# Side-chain swaps in a nanobody against a Fusobacterium DUF4258 domain-containing protein

Target: MYVGDEHPELKINWAATNNKRGSHALERLTERNISKLDVEYYVENGKVLKQSGRNYAFVTEKGMAVLSDDGVLITSYSSEYYDETMKEAVRRLFGK

Starting nanobody, numbered sequentially along the chain: QVQLQESGGGLVQPGGSLRLSCAASGSTSPFFVNGWYRQDPGKGRELVALIFGDDFILYAGSVKGRFTISRDNAKNTVYLEMSSLKPEDTAVYYCNAVTPSAERPFQSFWGQGTQVTVSS

The predicted pose of the binder on its target:
């Protein structure tokens, strides 16, 4: 897992996310009751964790989002999906 | 399918050192967070150390400066280097991992534990 020397200057690309063939990311936001503003909050305020080489996770106490390196939303979960171990780990990550 | 196996526990004298290992199988990417916990009989598990990726590490105050957590992603193995061991470090040590990707929502996996005993 990578959080390199610089935070990637990566912003969500909603148009590309909407146009991605085979993607269900926007449907899953609706199913999970996550707004675009929630996702933007996660990306803006999250600690950055490199995933499988081309994706980046942005993790906050309120939820998380995964973006591709070109800003396409792969997935997002609110913190209601964190198990107890994950909640504790994230709380400590943010100094609480 | 993720399985964690601890090793490296044993009996050591006060002031001694041990290296614990936690080998993971069934995962193809680094875990989101790895941790070491310890437990006395009849008590809850106590956090010892957390590692987020390669470079963000937290320790319990009681072990800071004596223990070092590290991760080798090529071997899918997490280590706990313990030095200056004290009798109060005696416990069963458990490794923990949280799911490495968003494809599987956050799941925690636990090893079976390895006994560390610090005694004269």

Every structure, gain, loss and tie described here was computed rather than measured.

## Alanine 102 to asparagine, serine 108 to asparagine

In the binder's CDR3, Ala102 grazed target Thr75 and Tyr77, while Ser108 hydrogen-bonded to target Asp83. Predicted affinity went down, so the starting design remained the parent sequence, the one to beat. The variant had no reliable pose, leaving the cause unclear.

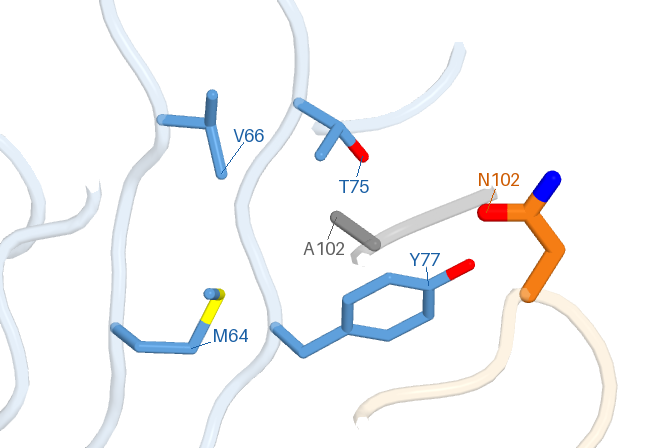
Alanine 102 to asparagine near target Thr75 and Tyr77, with the old side chain gray, the new one orange and target residues blue. Dashes in these pictures mark polar contacts in a single prediction; some don't hold up in repeat predictions, and the text doesn't count them.

## Aspartate 55 to proline, phenylalanine 106 to leucine

Asp55 in CDR2 brushed target Val3, and Phe106 in CDR3 rested against target Met64, Tyr82 and Met86. With these swaps, modelled association seemed to hold, and the parent stayed. Pro55 reached target Met1, Leu106 kept Tyr82 and Met86, and binder Ser108 lost its backbone bond to Asp83. Leucine probably preserved enough hydrophobic contact.

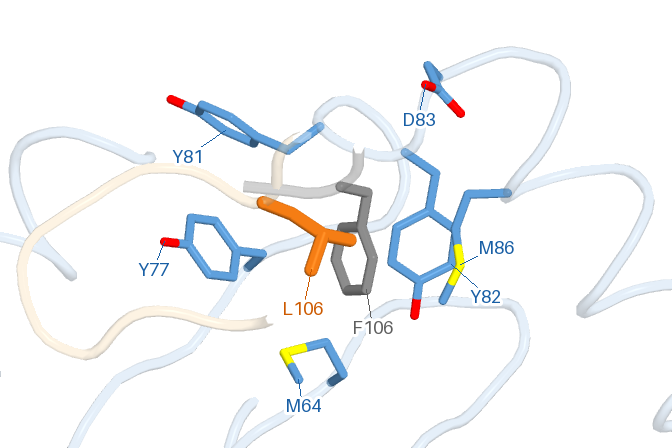
Phenylalanine 106 to leucine beside target Met64, Tyr82 and Met86.

## Phenylalanine 106 to leucine, serine 108 to threonine

Phe106 lay on the target's Met64, Tyr82 and Met86, with Ser108 bonded to its Asp83. This variant was predicted to bind about as tightly as the parent and was not kept. In a shifted pose, Leu106 met target Tyr77 and Tyr82. Thr108, still carrying a hydroxyl, retained the Asp83 bonds and added contact with target Thr85.

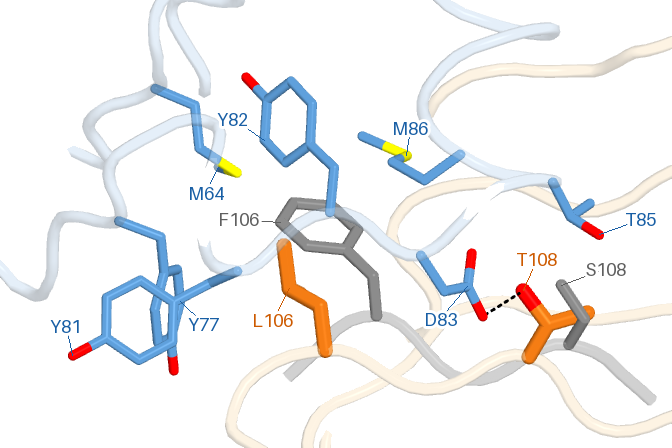
Phenylalanine 106 to leucine and serine 108 to threonine near target Tyr82, Asp83 and Thr85.

## Proline 30 to asparagine, phenylalanine 52 to methionine

Pro30 in CDR1 had no lasting partner, whereas Phe52 in CDR2 covered Ala89 and Leu93 on a target helix. The swaps made little difference to predicted binding, and the parent stood. Asn30 skimmed target Ser52, and Met52 touched Leu49 and Ala89. Binder Asp54 gained a backbone bond with target Lys50, perhaps offsetting contacts lost in CDR3.

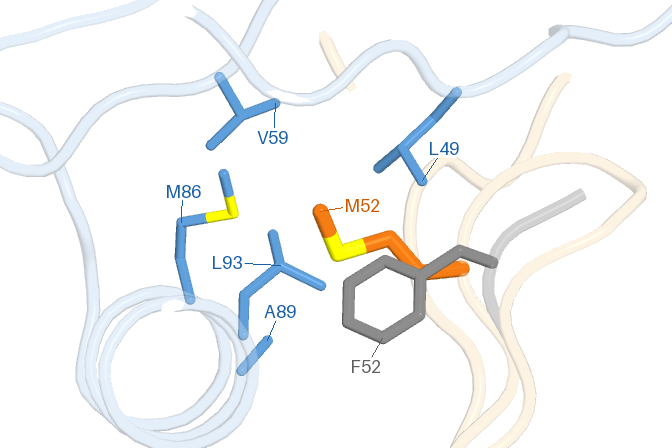
Phenylalanine 52 to methionine among target Leu49, Ala89 and Leu93.

## Leucine 50 to methionine, phenylalanine 56 to isoleucine

In CDR2, Leu50 contacted target Ala89 and Arg92, and Phe56 contacted Leu93. Computed affinity stayed about level, so neither swap was kept. Met50 retained only Ala89, while Ile56 still met Leu93, suggesting that this contact did not require a ring.

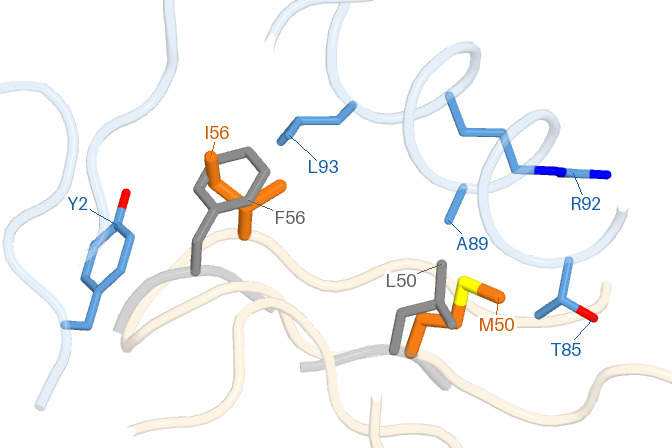
Leucine 50 to methionine and phenylalanine 56 to isoleucine beside target Ala89, Arg92 and Leu93.

## Phenylalanine 52 to tyrosine, valine 98 to proline

Phe52 sat on target Ala89 and Leu93, and Val98 in CDR3 on target Met86. Predicted association deteriorated, and the variant was dropped without a dependable pose. Proline removes a backbone hydrogen-bond donor and may have distorted the base of CDR3, though this pair could not separate the swaps.

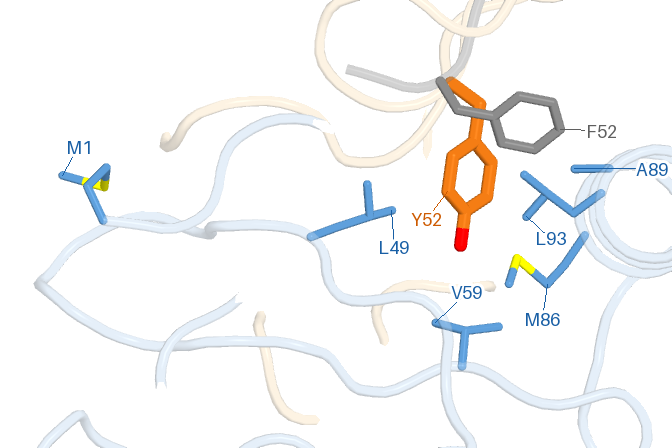
Phenylalanine 52 to tyrosine near target Met86, Ala89 and Leu93.

## Leucine 58 to aspartate, serine 108 to tyrosine

Leu58 in CDR2 leaned on target Arg92, and Ser108 bonded to target Asp83. The variant was predicted to engage more tightly and became the parent sequence. The pose shifted, and Asp58 formed a salt bridge with Arg92. Tyr108 hydrogen-bonded to Asp83 while lying against it and Met86. Charge pairing, the larger contact surface or both could explain the gain.

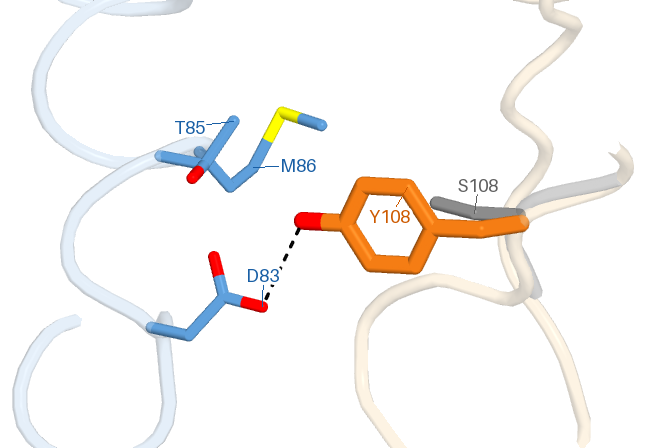
Serine 108 to tyrosine beside target Asp83, Thr85 and Met86.

## Phenylalanine 32 to tyrosine, phenylalanine 106 to tyrosine

In the new parent, Phe32 in CDR1 touched target Leu49 and Val59, while Phe106 touched Val59, Tyr82 and Met86. These swaps hurt predicted binding badly and were discarded. No trustworthy pose emerged, but burying a hydroxyl among such hydrophobic neighbors could be costly at either position.

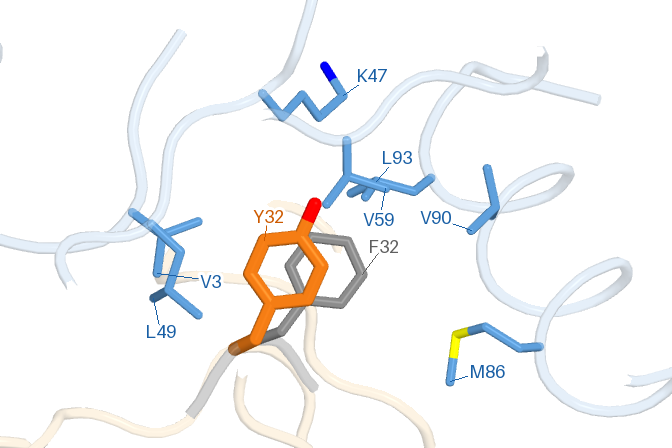
Phenylalanine 32 to tyrosine near target Leu49, Val59 and Met86.

## Glycine 53 to glutamate, proline 100 to asparagine

Gly53 in CDR2 grazed target Val3, and Pro100 in CDR3 nestled against target Leu49, Ala57 and Met64. Computed affinity fell sharply, and the parent stayed. Without a settled pose, the cause was uncertain: polar asparagine may have suited that oily patch poorly, or position 53 may have needed glycine's flexibility.

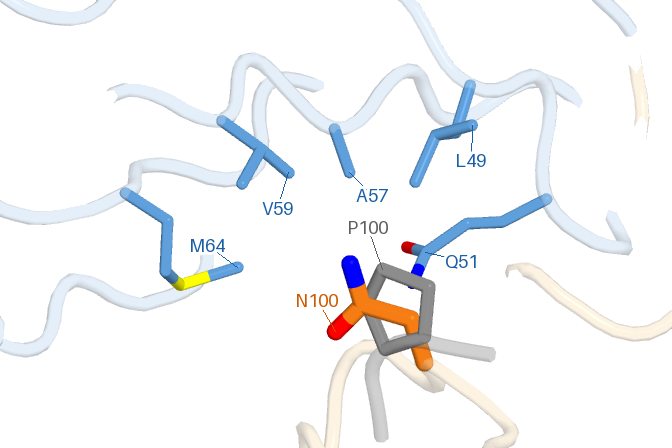
Proline 100 to asparagine near target Leu49, Ala57 and Met64.

## Glycine 53 to proline, proline 105 to tryptophan

Gly53 lay at the edge of target Val3, while Pro105 in CDR3 sat among target Tyr77, Tyr81 and Tyr82. Modelled association seemed far weaker, and the variant was rejected with its pose unresolved. Replacing Gly53 had again accompanied a loss, although bulky tryptophan might also have crowded the tyrosines.

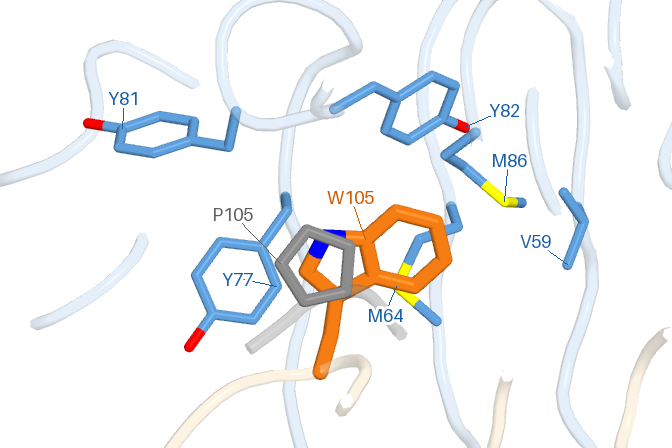
Proline 105 to tryptophan among target Tyr77, Tyr81 and Tyr82.

## Phenylalanine 32 to leucine, phenylalanine 52 to tyrosine

Phe32 contacted the target's Leu49 and Val59, and Phe52 its Ala89 and Leu93. The variant was expected to bind about as tightly as the parent, which was retained. Leu32 met target Leu49, Met86 and Leu93, while Tyr52 met Glu88, Ala89 and Arg92. Tyrosine could therefore fit here, pointing toward Pro98 as the earlier problem, although the parent had since changed.

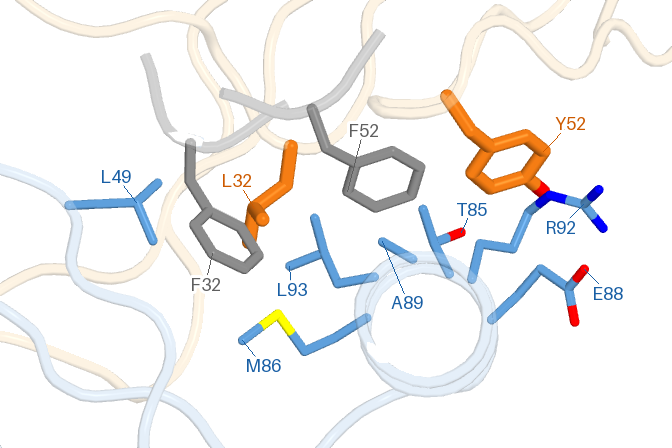
Phenylalanine 32 to leucine and phenylalanine 52 to tyrosine near target Leu49, Ala89 and Arg92.

## Phenylalanine 56 to tyrosine, alanine 102 to tryptophan

Phe56 touched target Met1 and Leu93, and Ala102 made a backbone hydrogen bond to target Tyr77. These swaps left predicted binding essentially unchanged and were not adopted. Tyr56 kept only Leu93, and Trp102 traded the bond for contact with target Ile74. Binder Pro100 gained a backbone bond to Gln51, so the changes may have cancelled.

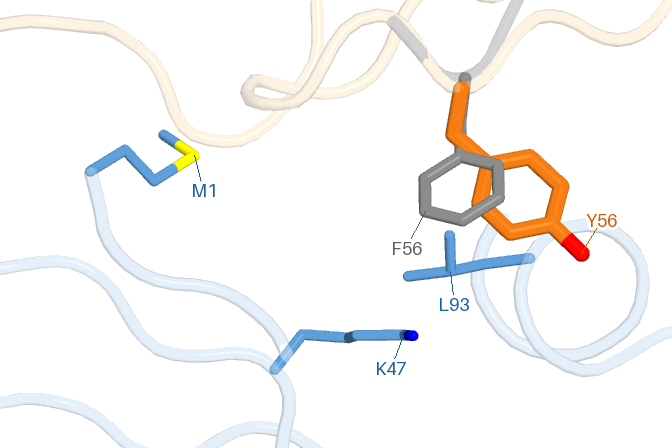
Phenylalanine 56 to tyrosine beside target Met1 and Leu93.

## Phenylalanine 106 to tryptophan, tyrosine 108 to arginine

Phe106 rested on target Val59, Tyr82 and Met86, while Tyr108 bonded to Asp83 and covered Met86. Predicted affinity dropped, and the parent stood. The model offered no firm pose. Tryptophan may have been too large, or arginine a poor substitute for the ring despite the nearby negative charge.

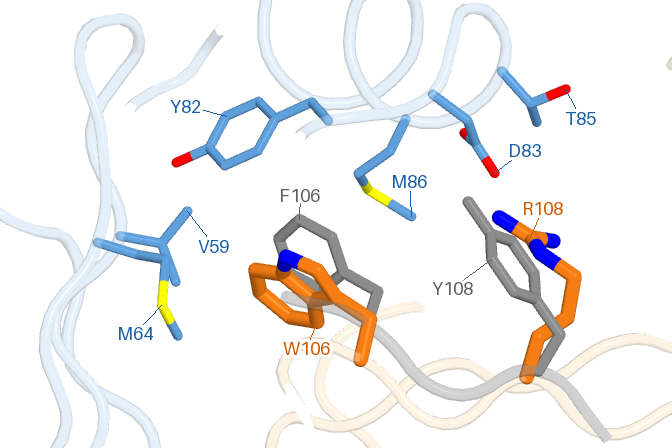
Phenylalanine 106 to tryptophan and tyrosine 108 to arginine near target Tyr82, Asp83 and Met86.

## Serine 29 to threonine, phenylalanine 106 to tyrosine

Ser29 in CDR1 only skimmed target Ser52, whereas Phe106 lay against target Val59, Tyr82 and Met86. Computed association deteriorated greatly, and the variant, lacking a credible pose, was set aside. Both variants carrying Tyr106 had fared badly, making its hydroxyl the likelier culprit.

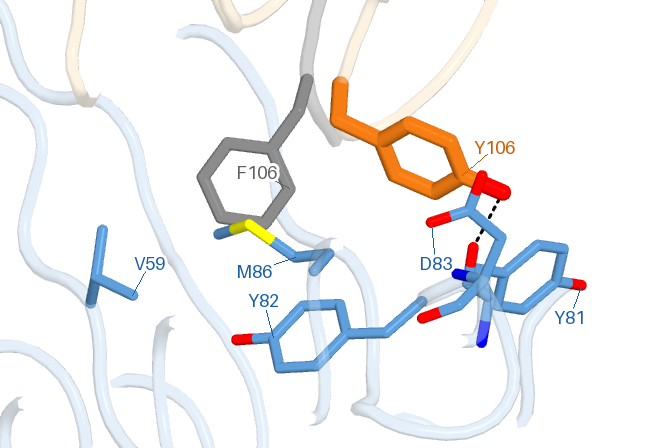
Phenylalanine 106 to tyrosine near target Val59, Tyr82 and Met86.

## Glutamate 103 to threonine, tyrosine 108 to phenylalanine

In CDR3, Glu103 bonded through its backbone to target Tyr77, and Tyr108 hydrogen-bonded to target Asp83. The variant was predicted to engage less tightly, so the parent stayed. Its pose was uncertain. Losing the hydroxyl at 108 may have mattered, but branched threonine could also have disturbed the loop.

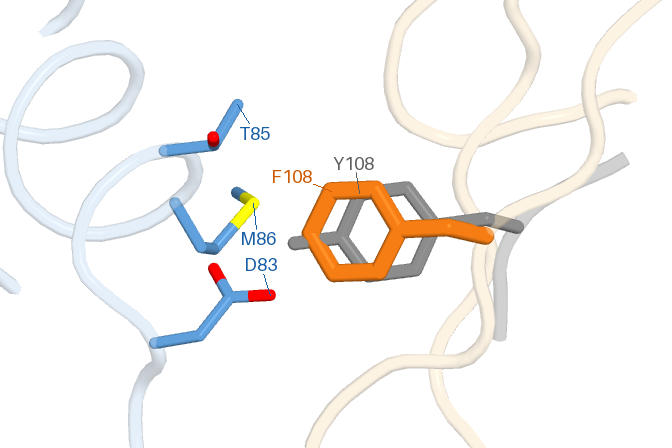
Tyrosine 108 to phenylalanine beside target Asp83 and Met86.

## Phenylalanine 31 to isoleucine, proline 105 to arginine

Phe31 in CDR1 brushed target Leu49, and Pro105 fitted against target Tyr77, Tyr81 and Tyr82. The swaps severely hurt modelled binding and were abandoned, with no convincing pose. Both replacements of Pro105 had accompanied large losses, suggesting that its compact, rigid ring suited this site.

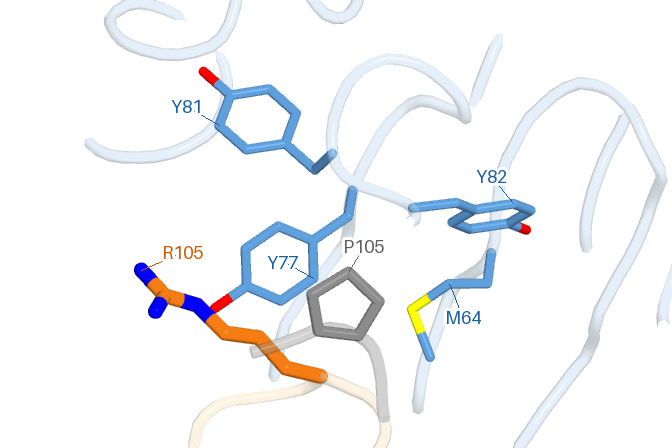
Proline 105 to arginine among target Tyr77, Tyr81 and Tyr82.

## Aspartate 54 to glutamate, proline 100 to leucine

Asp54 in CDR2 grazed target Gly4, while Pro100 contacted target Leu49, Ala57 and Met64. Predicted affinity rose sharply, and the variant became the parent sequence. In a shifted pose, Glu54 lay against target Lys50 and Gln51, and Leu100 against Met64 and Tyr77. Binder Phe32 moved from Val59 to Met64, and Tyr108 lost a hydrogen bond to Asp83. Longer reach at 54 and hydrophobic bulk at 100 may both have helped, but neither was tested alone.

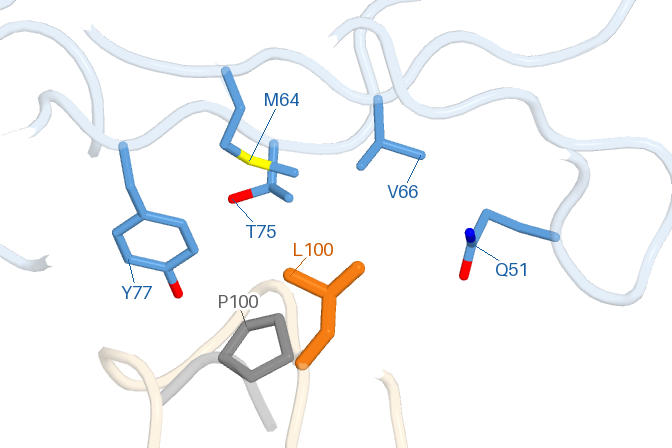
Proline 100 to leucine beside target Met64 and Tyr77.

## What the predictions favor against this target

The best design carried Glu54, Asp58, Leu100 and Tyr108. It had a confidently modelled interface and was predicted to bind far better than the start.

Final nanobody: QVQLQESGGGLVQPGGSLRLSCAASGSTSPFFVNGWYRQDPGKGRELVALIFGEDFIDYAGSVKGRFTISRDNAKNTVYLEMSSLKPEDTAVYYCNAVTLSAERPFQYFWGQGTQVTVSS

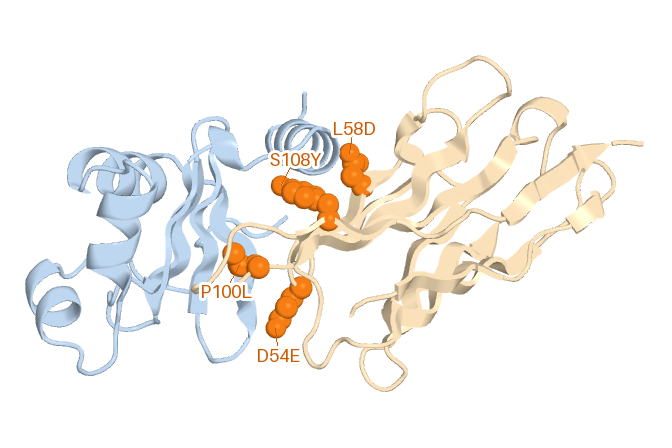
The final complex, with the target pale blue, the binder pale orange and side chains that differ from the start as orange spheres.

Since swaps came in pairs, individual preferences remain inferences. The predictions favor a hydrophobic center, with binder Phe32, Phe52, Leu100 and Phe106 covering target Leu49, Met64, Tyr77, Met86, Ala89 and Leu93. Leucine appeared tolerable at 32 and 106, methionine or tyrosine at 52, and isoleucine or tyrosine at 56.

Around that center, they favor an acidic residue at binder position 58 facing target Arg92, glutamate at 54 beside Lys50 and Gln51, and tyrosine at 108, combining packing on Met86 with hydrogen bonding to the target backbone near Asp83. They also favor keeping binder Gly53, and Pro105 against the target's tyrosines. The predictions argue against tyrosine or tryptophan at 106 and, less firmly, tyrosine at 32, proline at 98, asparagine at 100, and asparagine, arginine or phenylalanine at 108.